# Designing a minibinder against DndE

The target is the DNA sulfur modification protein DndE from Bacteroidota.

Target sequence: MFNTIKTSKENKERVVQLTRKLNLGAENVIARIAFAYSLGNEHKVNLSEVHDSQGKEYTYKVLFGDYGDFYMAILCVHYNIHISDKDLARYVKMHIDDGLEMIEKEFKNFSGSGIDFLTQRIEGGLT

Starting binder: MKKKDEALELAGAEVFVKKGDEKYKKIAKKLVKMMKKPIKDILKDVYGSEKDLDKFEKKLDKKLK

The two are predicted to dock like this:
């Protein structure tokens, strides 16, 4: 498994602001949510469009806690790749960056708390 | 049509349990129940065996307590 990933420099600042605004947990929890949010609706990133990696560094364990095998398995199904794929960490980084950008854009137009936003996005998918 | 957002459901369930409010604990329980079968299928598909499916299911149930 990869050891660490880094966000873009711009997304280092975005995760700080979103952590404060959403009130859903520490920065690692926000990054985890961002990763998961980006993978929704079969959204795929283009590896050729990778942004810089001069931002915040996260270890695999800090990002995913006790459920890393599950998050990585979902990623593998998403791209139809093997768990040993050399680009696994790059996909993780890019989906974190993408998810932070998606959440920022959507939350600024949302009238409610961070927990209301998360609940609506999850429950909306259930109905 | 329902979306399949297992990653977001798991990440959300973790947040909801930690809030400590019964409203959010109820949502987390529902999400974990819904995720059990998809999780097993995904883990089997990617890892090619019954790699700790019972252990992972126990981890999910433990988060509800």
């Amino acid at each position: 498994m990869f050891n660490t990933i880094k966000t873009s420099k711009e997304n280092k600042e975005r995760v700080v602001q979103l952590t404060r605004k959403l009130n859903l947990g520490a920065e690692n929890v926000i990054a985890r949510i961002a990763f998961a949010y980006s993978l929704g609706n079969e959204h795929k990133v283009n590896l050729s469009e990778v942004h810089d990696s001069q931002g915040k560094e996260y270890t695999y364990k800090v990002l995913f806690g006790d459920y890393g095998d599950f998050y990585m398995a979902i990623l593998c199904v998403h791209y139809n790749i093997h768990i040993s794929d050399k680009d696994l960490a790059r996909y993780v980084k890019m989906h974190i960056d993408d998810g932070l950008e998606m959440i920022e854009k959507e939350f600024k137009n949302f009238s409610g708390s961070g927990i209301d936003f998360l609940t609506q996005r999850i429950e909306g998918g259930l109905t | 049509m329902k979306k399949k957002d297992e990653a977001l459901e798991l990440a959300g369930a973790e947040v909801f349990v930690k809030k400590g409010d019964e409203k959010y604990k109820k949502i987390a329980k529902k999400l974990v129940k819904m995720m059990k079968k998809p999780i097993k299928d995904i883990l089997k598909d990617v890892y090619g065996s019954e790699k700790d499916l019972d252990k992972f299911e126990k981890k999910l149930d433990k988060k509800l307590k």

However plausible, the structures and binding effects described here are computed predictions, not measurements.

## The contacts of helices 1 and 2

What happens when V46->D replaces a valine in the binder's helix 2 that rests against target A73 and C76? The modelled interaction gets weaker, so the starting design remains the incumbent, the design to beat. Binder D46 finds no lasting partner, and neighbouring Y47 stops packing against target D69. A charged group probably suits this nonpolar patch poorly.

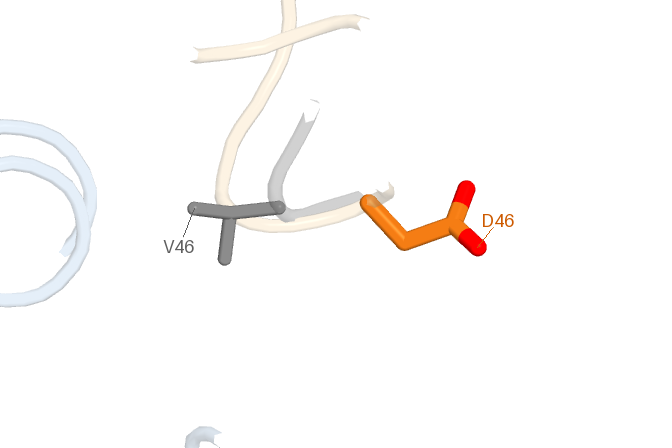
V46->D, with the old binder overlaid on the new pose; close-ups show old side chains in gray, new ones in orange and target residues, when near enough, in blue. Here and below, any dashes link polar atoms that lie close in one sampled model; some don't hold up in repeat predictions, and the text doesn't count them.

Binder G12 in helix 1 grazes target L118 and I122, while binder L31 in helix 2 lies against target I122 and L126. How does a candidate combining G12->F, L31->I and V46->A fare? It is predicted to bind far more weakly. F12 reaches target I115, L118, T119 and I122, but binder V15 and F16 lose L118, I31 has no stable contact, and A46 keeps only target A73. The ring may displace its neighbours, though no single substitution can be blamed.

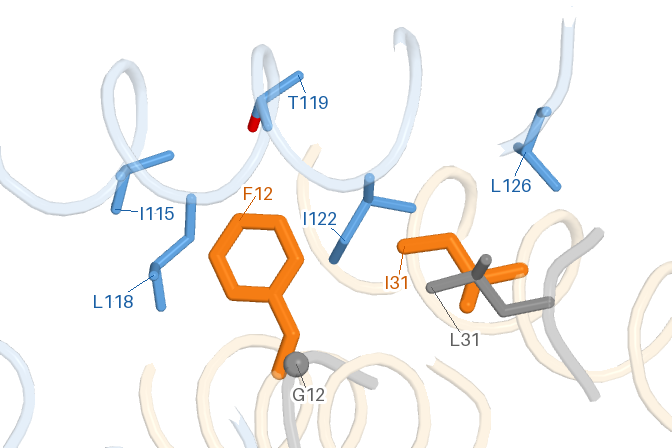
G12->F and L31->I beside target I115, L118, T119, I122 and L126.

In helix 1, binder A7 meets target A36, Y71 and I74, and binder L8 meets target A36, Y37 and I122. What follows from A7->L with L8->Y? The pair is expected to hurt greatly. The candidate cannot be placed reliably on the target, so crowding around A36 is only a guess at the cause.

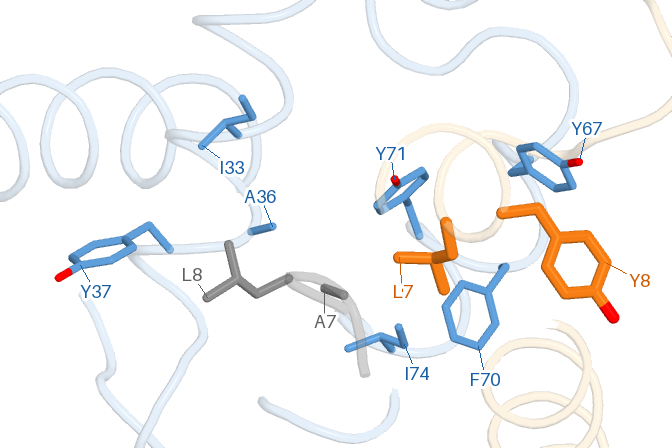
A7->L and L8->Y overlaid on the incumbent's pose, near target A36, Y37, Y71 and I74.

What does L31->M do alone, at the binder leucine touching target I122 and L126? The modelled interaction gets much weaker, and no dependable binding arrangement emerges. Since isoleucine here also belongs to a much poorer candidate, leucine's shape may matter beyond its hydrophobicity.

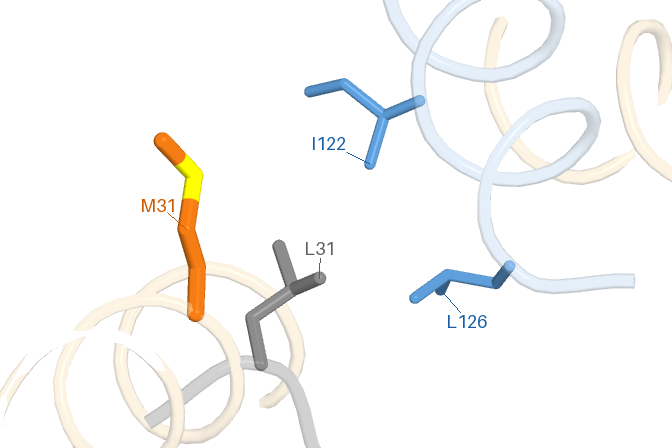
L31->M overlaid on the incumbent's pose, beside target I122 and L126.

Next to binder L8, with its contacts to target A36, Y37 and I122, binder E9 brushes target I122 and L126, and binder L10 sits against target Y67, F70 and Y71. What comes of L8->I, E9->L and L10->A together? Predicted binding is far weaker, and the binder's position becomes uncertain. Shortening L10 may remove useful packing against the aromatic rings, but its effect is not isolated.

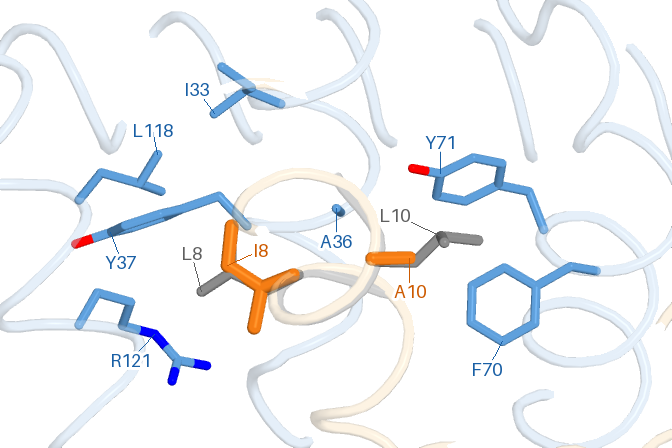
L8->I and L10->A among target I33, A36, Y37, F70 and Y71.

## The two ends of the binder

Does K63->R matter, at a lysine in the binder's helix 3 that leans on target Y67? The modelled interaction is about the same, and the incumbent stays. R63 only skims that ring, suggesting that this contact contributes little.

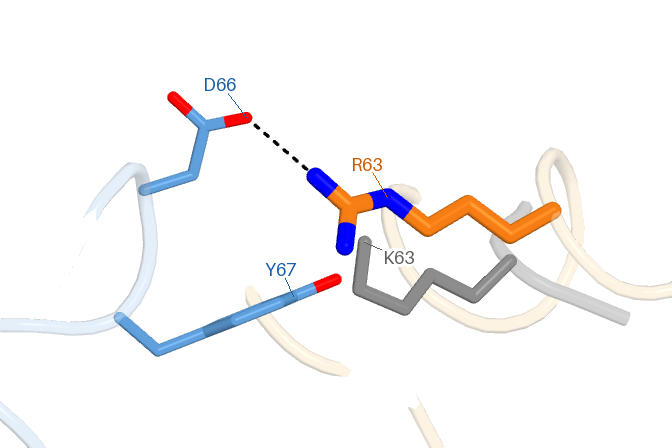
K63->R near target D66 and Y67.

And K3->R, early in helix 1, where the binder's lysine hardly reaches target G125? Predicted binding is essentially unchanged, so the lysine is kept. R3 lies against target Y37, G40 and N41 and hydrogen-bonds to the backbones of Y37 and G40. The contacts do not explain why this brings no gain.

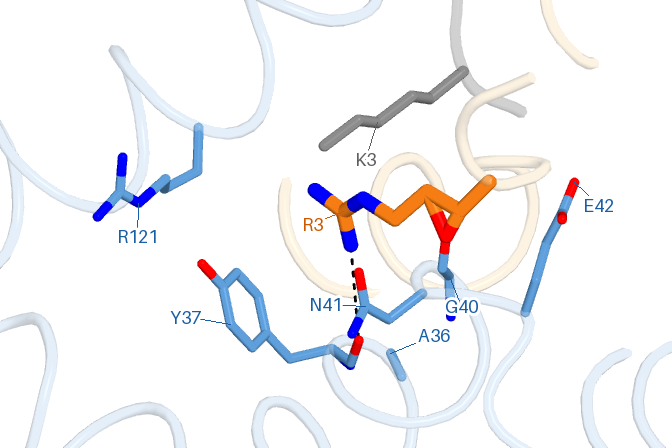
K3->R near target Y37, G40 and N41, with the old binder overlaid on the new pose.

Binder K4 has no consistent partner on the target, so what does K4->E do? This candidate is predicted to bind more tightly and becomes the incumbent. E4 settles against target L39 and H78 and hydrogen-bonds to the histidine, while binder K2 gains contacts with target G40 and E42. Replacing the lysine may let this end of helix 1 seat more closely.

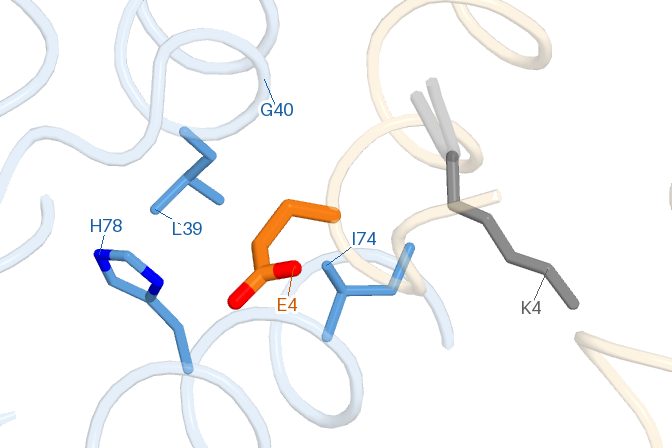
K4->E near target L39, G40, I74 and H78, with the old binder overlaid on the new pose.

## The surfaces around target I122 and F70

In this incumbent, binder L8 touches target A36, Y37 and I122, binder V46 touches target A73, C76 and I83, and binder K59 in helix 3 touches target Y67. What is the effect of L8->R, V46->L and K59->V? Together they are expected to hurt badly. No trustworthy pose is available to explain why, although placing a charge in L8's largely nonpolar site is one possible contributor.

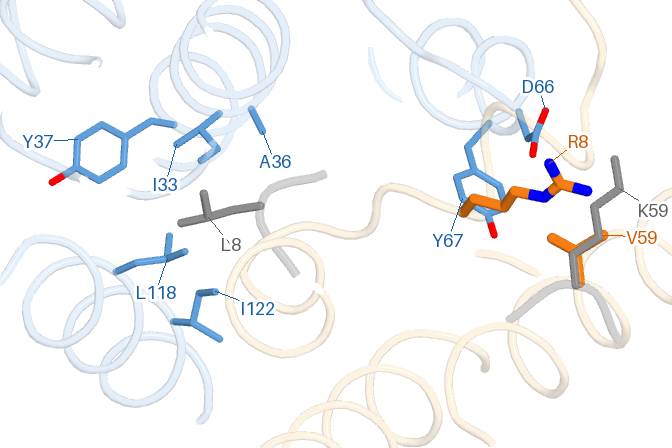
L8->R and K59->V overlaid on the incumbent's pose, near target A36, Y37, D66, Y67 and I122.

Suppose the same leucine undergoes L8->F, while I39->G removes a helix 2 side chain resting on target F70: what then? The modelled interaction holds about level, and neither substitution is kept. F8 retains leucine's partners and adds target L118 and R121. G39 scarcely reaches F70, which binder M35 now contacts. A gain may offset a loss, or both substitutions may be neutral.

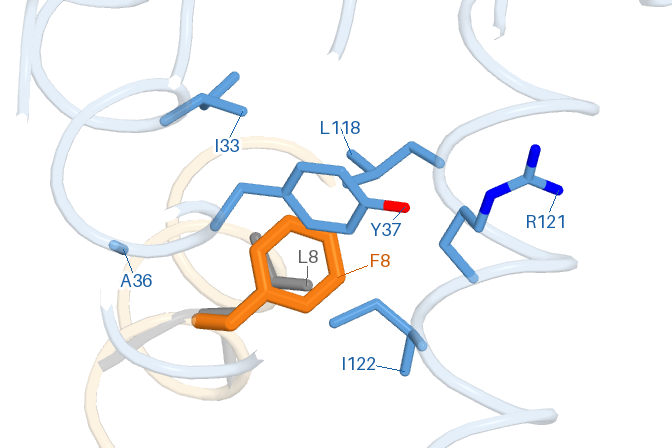
L8->F among target A36, Y37, L118, R121 and I122.

Binder D5 makes glancing contact with target G40 and G125, as binder E6 does with target I74, while binder L43 in helix 2 presses on target F70. How do D5->F, E6->L and L43->M play out? The modelled interaction gets stronger, and all three pass into the new incumbent. F5 covers target G40, I122, G125 and L126, L6 meets I74, and M43 spans target D69 and F70. Trading loosely engaged acids for hydrophobic groups plausibly buries more nonpolar surface, but the credit belongs to the set.

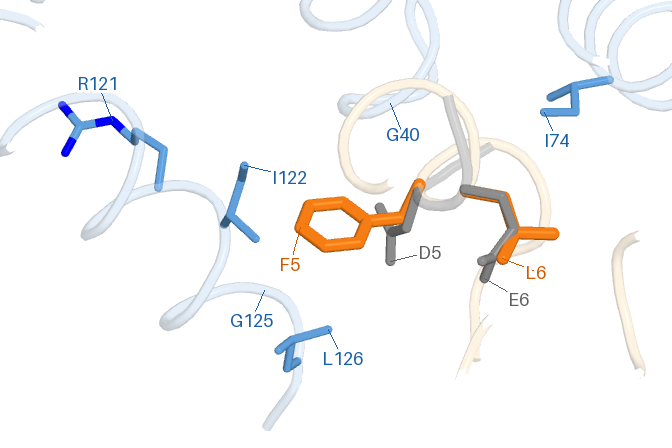
D5->F and E6->L beside target G40, I74, I122, G125 and L126.

Binder L10 now lies against target F70 and Y71, so what happens with L10->Y? The candidate is predicted to bind more weakly and is set aside. Y10 adds target Y67, but binder E14 loses both its contact with Y67 and its hydrogen bond to Y71, and binder A11 loses target I33. The larger ring seems to gain its place at its neighbours' expense.

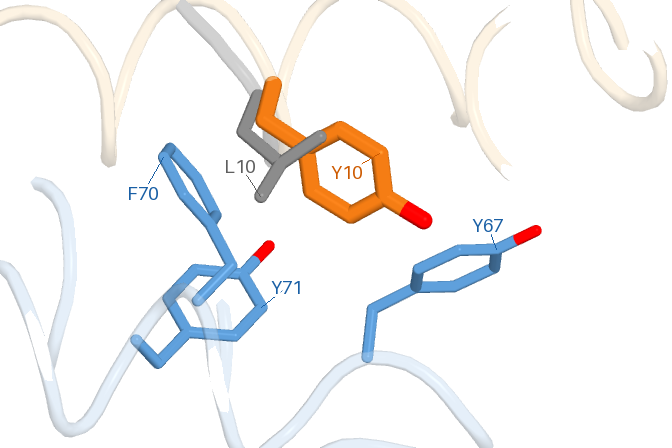
L10->Y beside target Y67, F70 and Y71.

What about L8->R alone, at the binder's contact with target A36, Y37 and I122? It is expected to hurt, so leucine stays. R8 keeps Y37 and I122 and hydrogen-bonds to the backbone of target R121, but gives up A36, while binder E4 parts from target H78. The site probably prefers an uncharged, hydrophobic occupant of suitable shape.

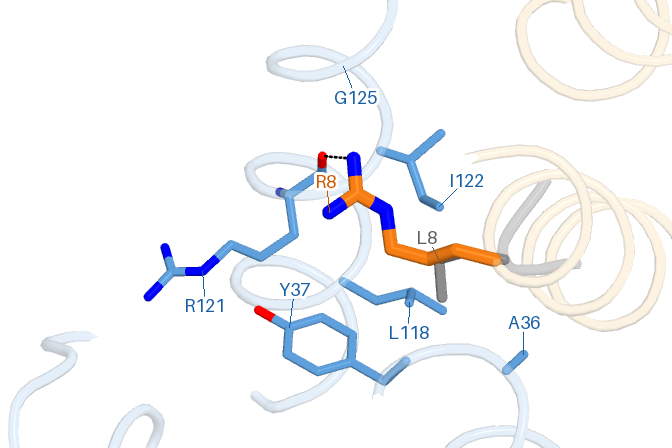
L8->R among target A36, Y37, R121 and I122.

How does I39->V affect a binder position now touching target F70 and I74? Predicted binding hardly moves, and the incumbent stands. V39 keeps only F70. Together with the earlier glycine candidate, this suggests that bulk here is not critical.

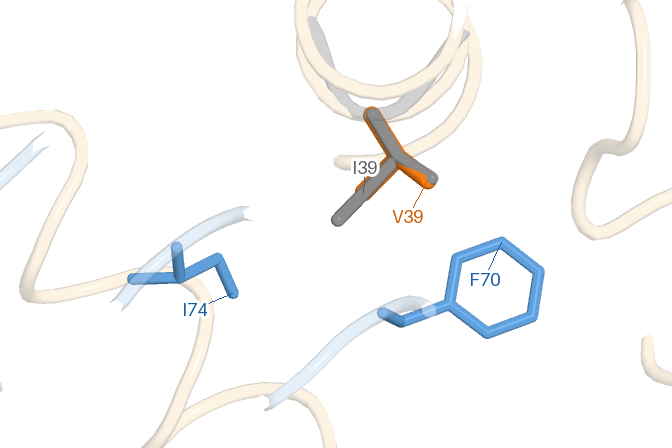
I39->V beside target F70 and I74.

## Helix 1 and the rim at target E42

Binder E4 hydrogen-bonds to target H78 but also sits against the like-charged target E42. What does E4->M change? The modelled interaction stays much the same, so glutamate remains. M4 contacts target E42, I74, V77 and H78. Extra packing and relief of repulsion may balance the lost hydrogen bond, and the earlier gain over lysine apparently does not require a negative charge.

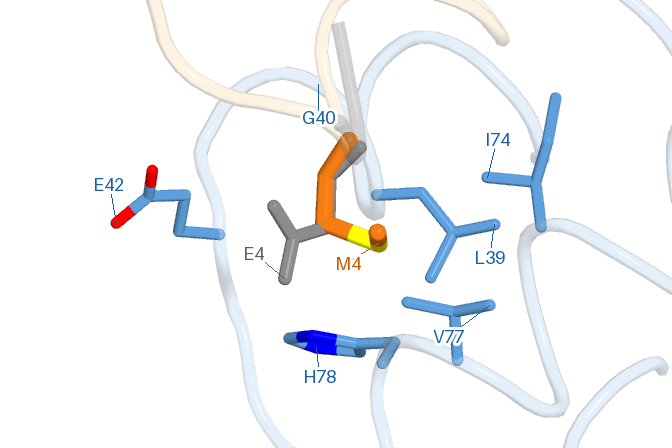
E4->M among target E42, I74, V77 and H78.

Binder K2, in the loop before helix 1, forms a salt bridge with target E42, and binder G12 still only grazes target L118 and I122. What results from K2->S with G12->T? The pair is expected to help, and both are kept. S2 touches E42 without the salt bridge, and T12 fits against L118 and I122, although binder F16 loses those partners. Threonine may fill space that glycine leaves empty, with less disruption than phenylalanine, but neither substitution is tested alone.

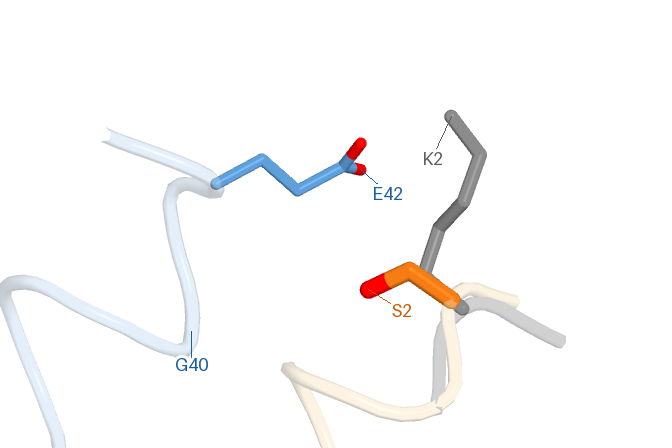
K2->S near target G40 and E42.

## The whole interface

The best design overall carries K2->S, K4->E, D5->F, E6->L, G12->T and L43->M. It has a confidently modelled interface and is predicted to bind far more tightly than the starting design.

Final binder: MSKEFLALELATAEVFVKKGDEKYKKIAKKLVKMMKKPIKDIMKDVYGSEKDLDKFEKKLDKKLK

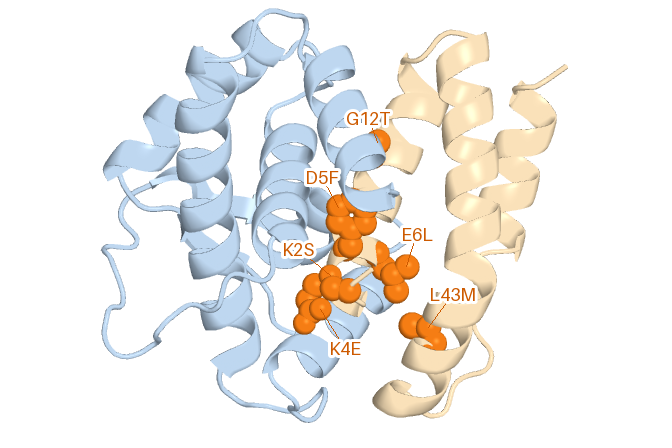
The final complex, with the target pale blue, the binder pale orange and side chains that differ from the start as orange spheres.

The predictions favor a largely hydrophobic helix 1 as the core of the interface. Small binder residues A7 and A11 lie against target I33, A36, Y71 and I74, binder L8 meets target A36, Y37 and I122, and binder L10 meets target F70 and Y71. Binder V15 and F16 extend this face toward target L118 and I115, while binder E14 adds a salt bridge to target R32. Phenylalanine at binder position 5 and threonine at 12 both reach target I122, though each is supported only in combination. At position 4, glutamate or methionine suits the area around target H78.

On helix 2, the favored design keeps L31 against target I122 and L126, M43 against target F70, and V46 against target A73 and C76. Binder positions 3, 39 and 63 appear to tolerate conservative substitutions.

The predictions argue against arginine at binder position 8, tyrosine at 10, methionine at 31 and aspartate at 46, and, less certainly, against large side chains at 7 and 12. Added contacts alone are a poor guide, so weigh each against what the rest of the binder gives up.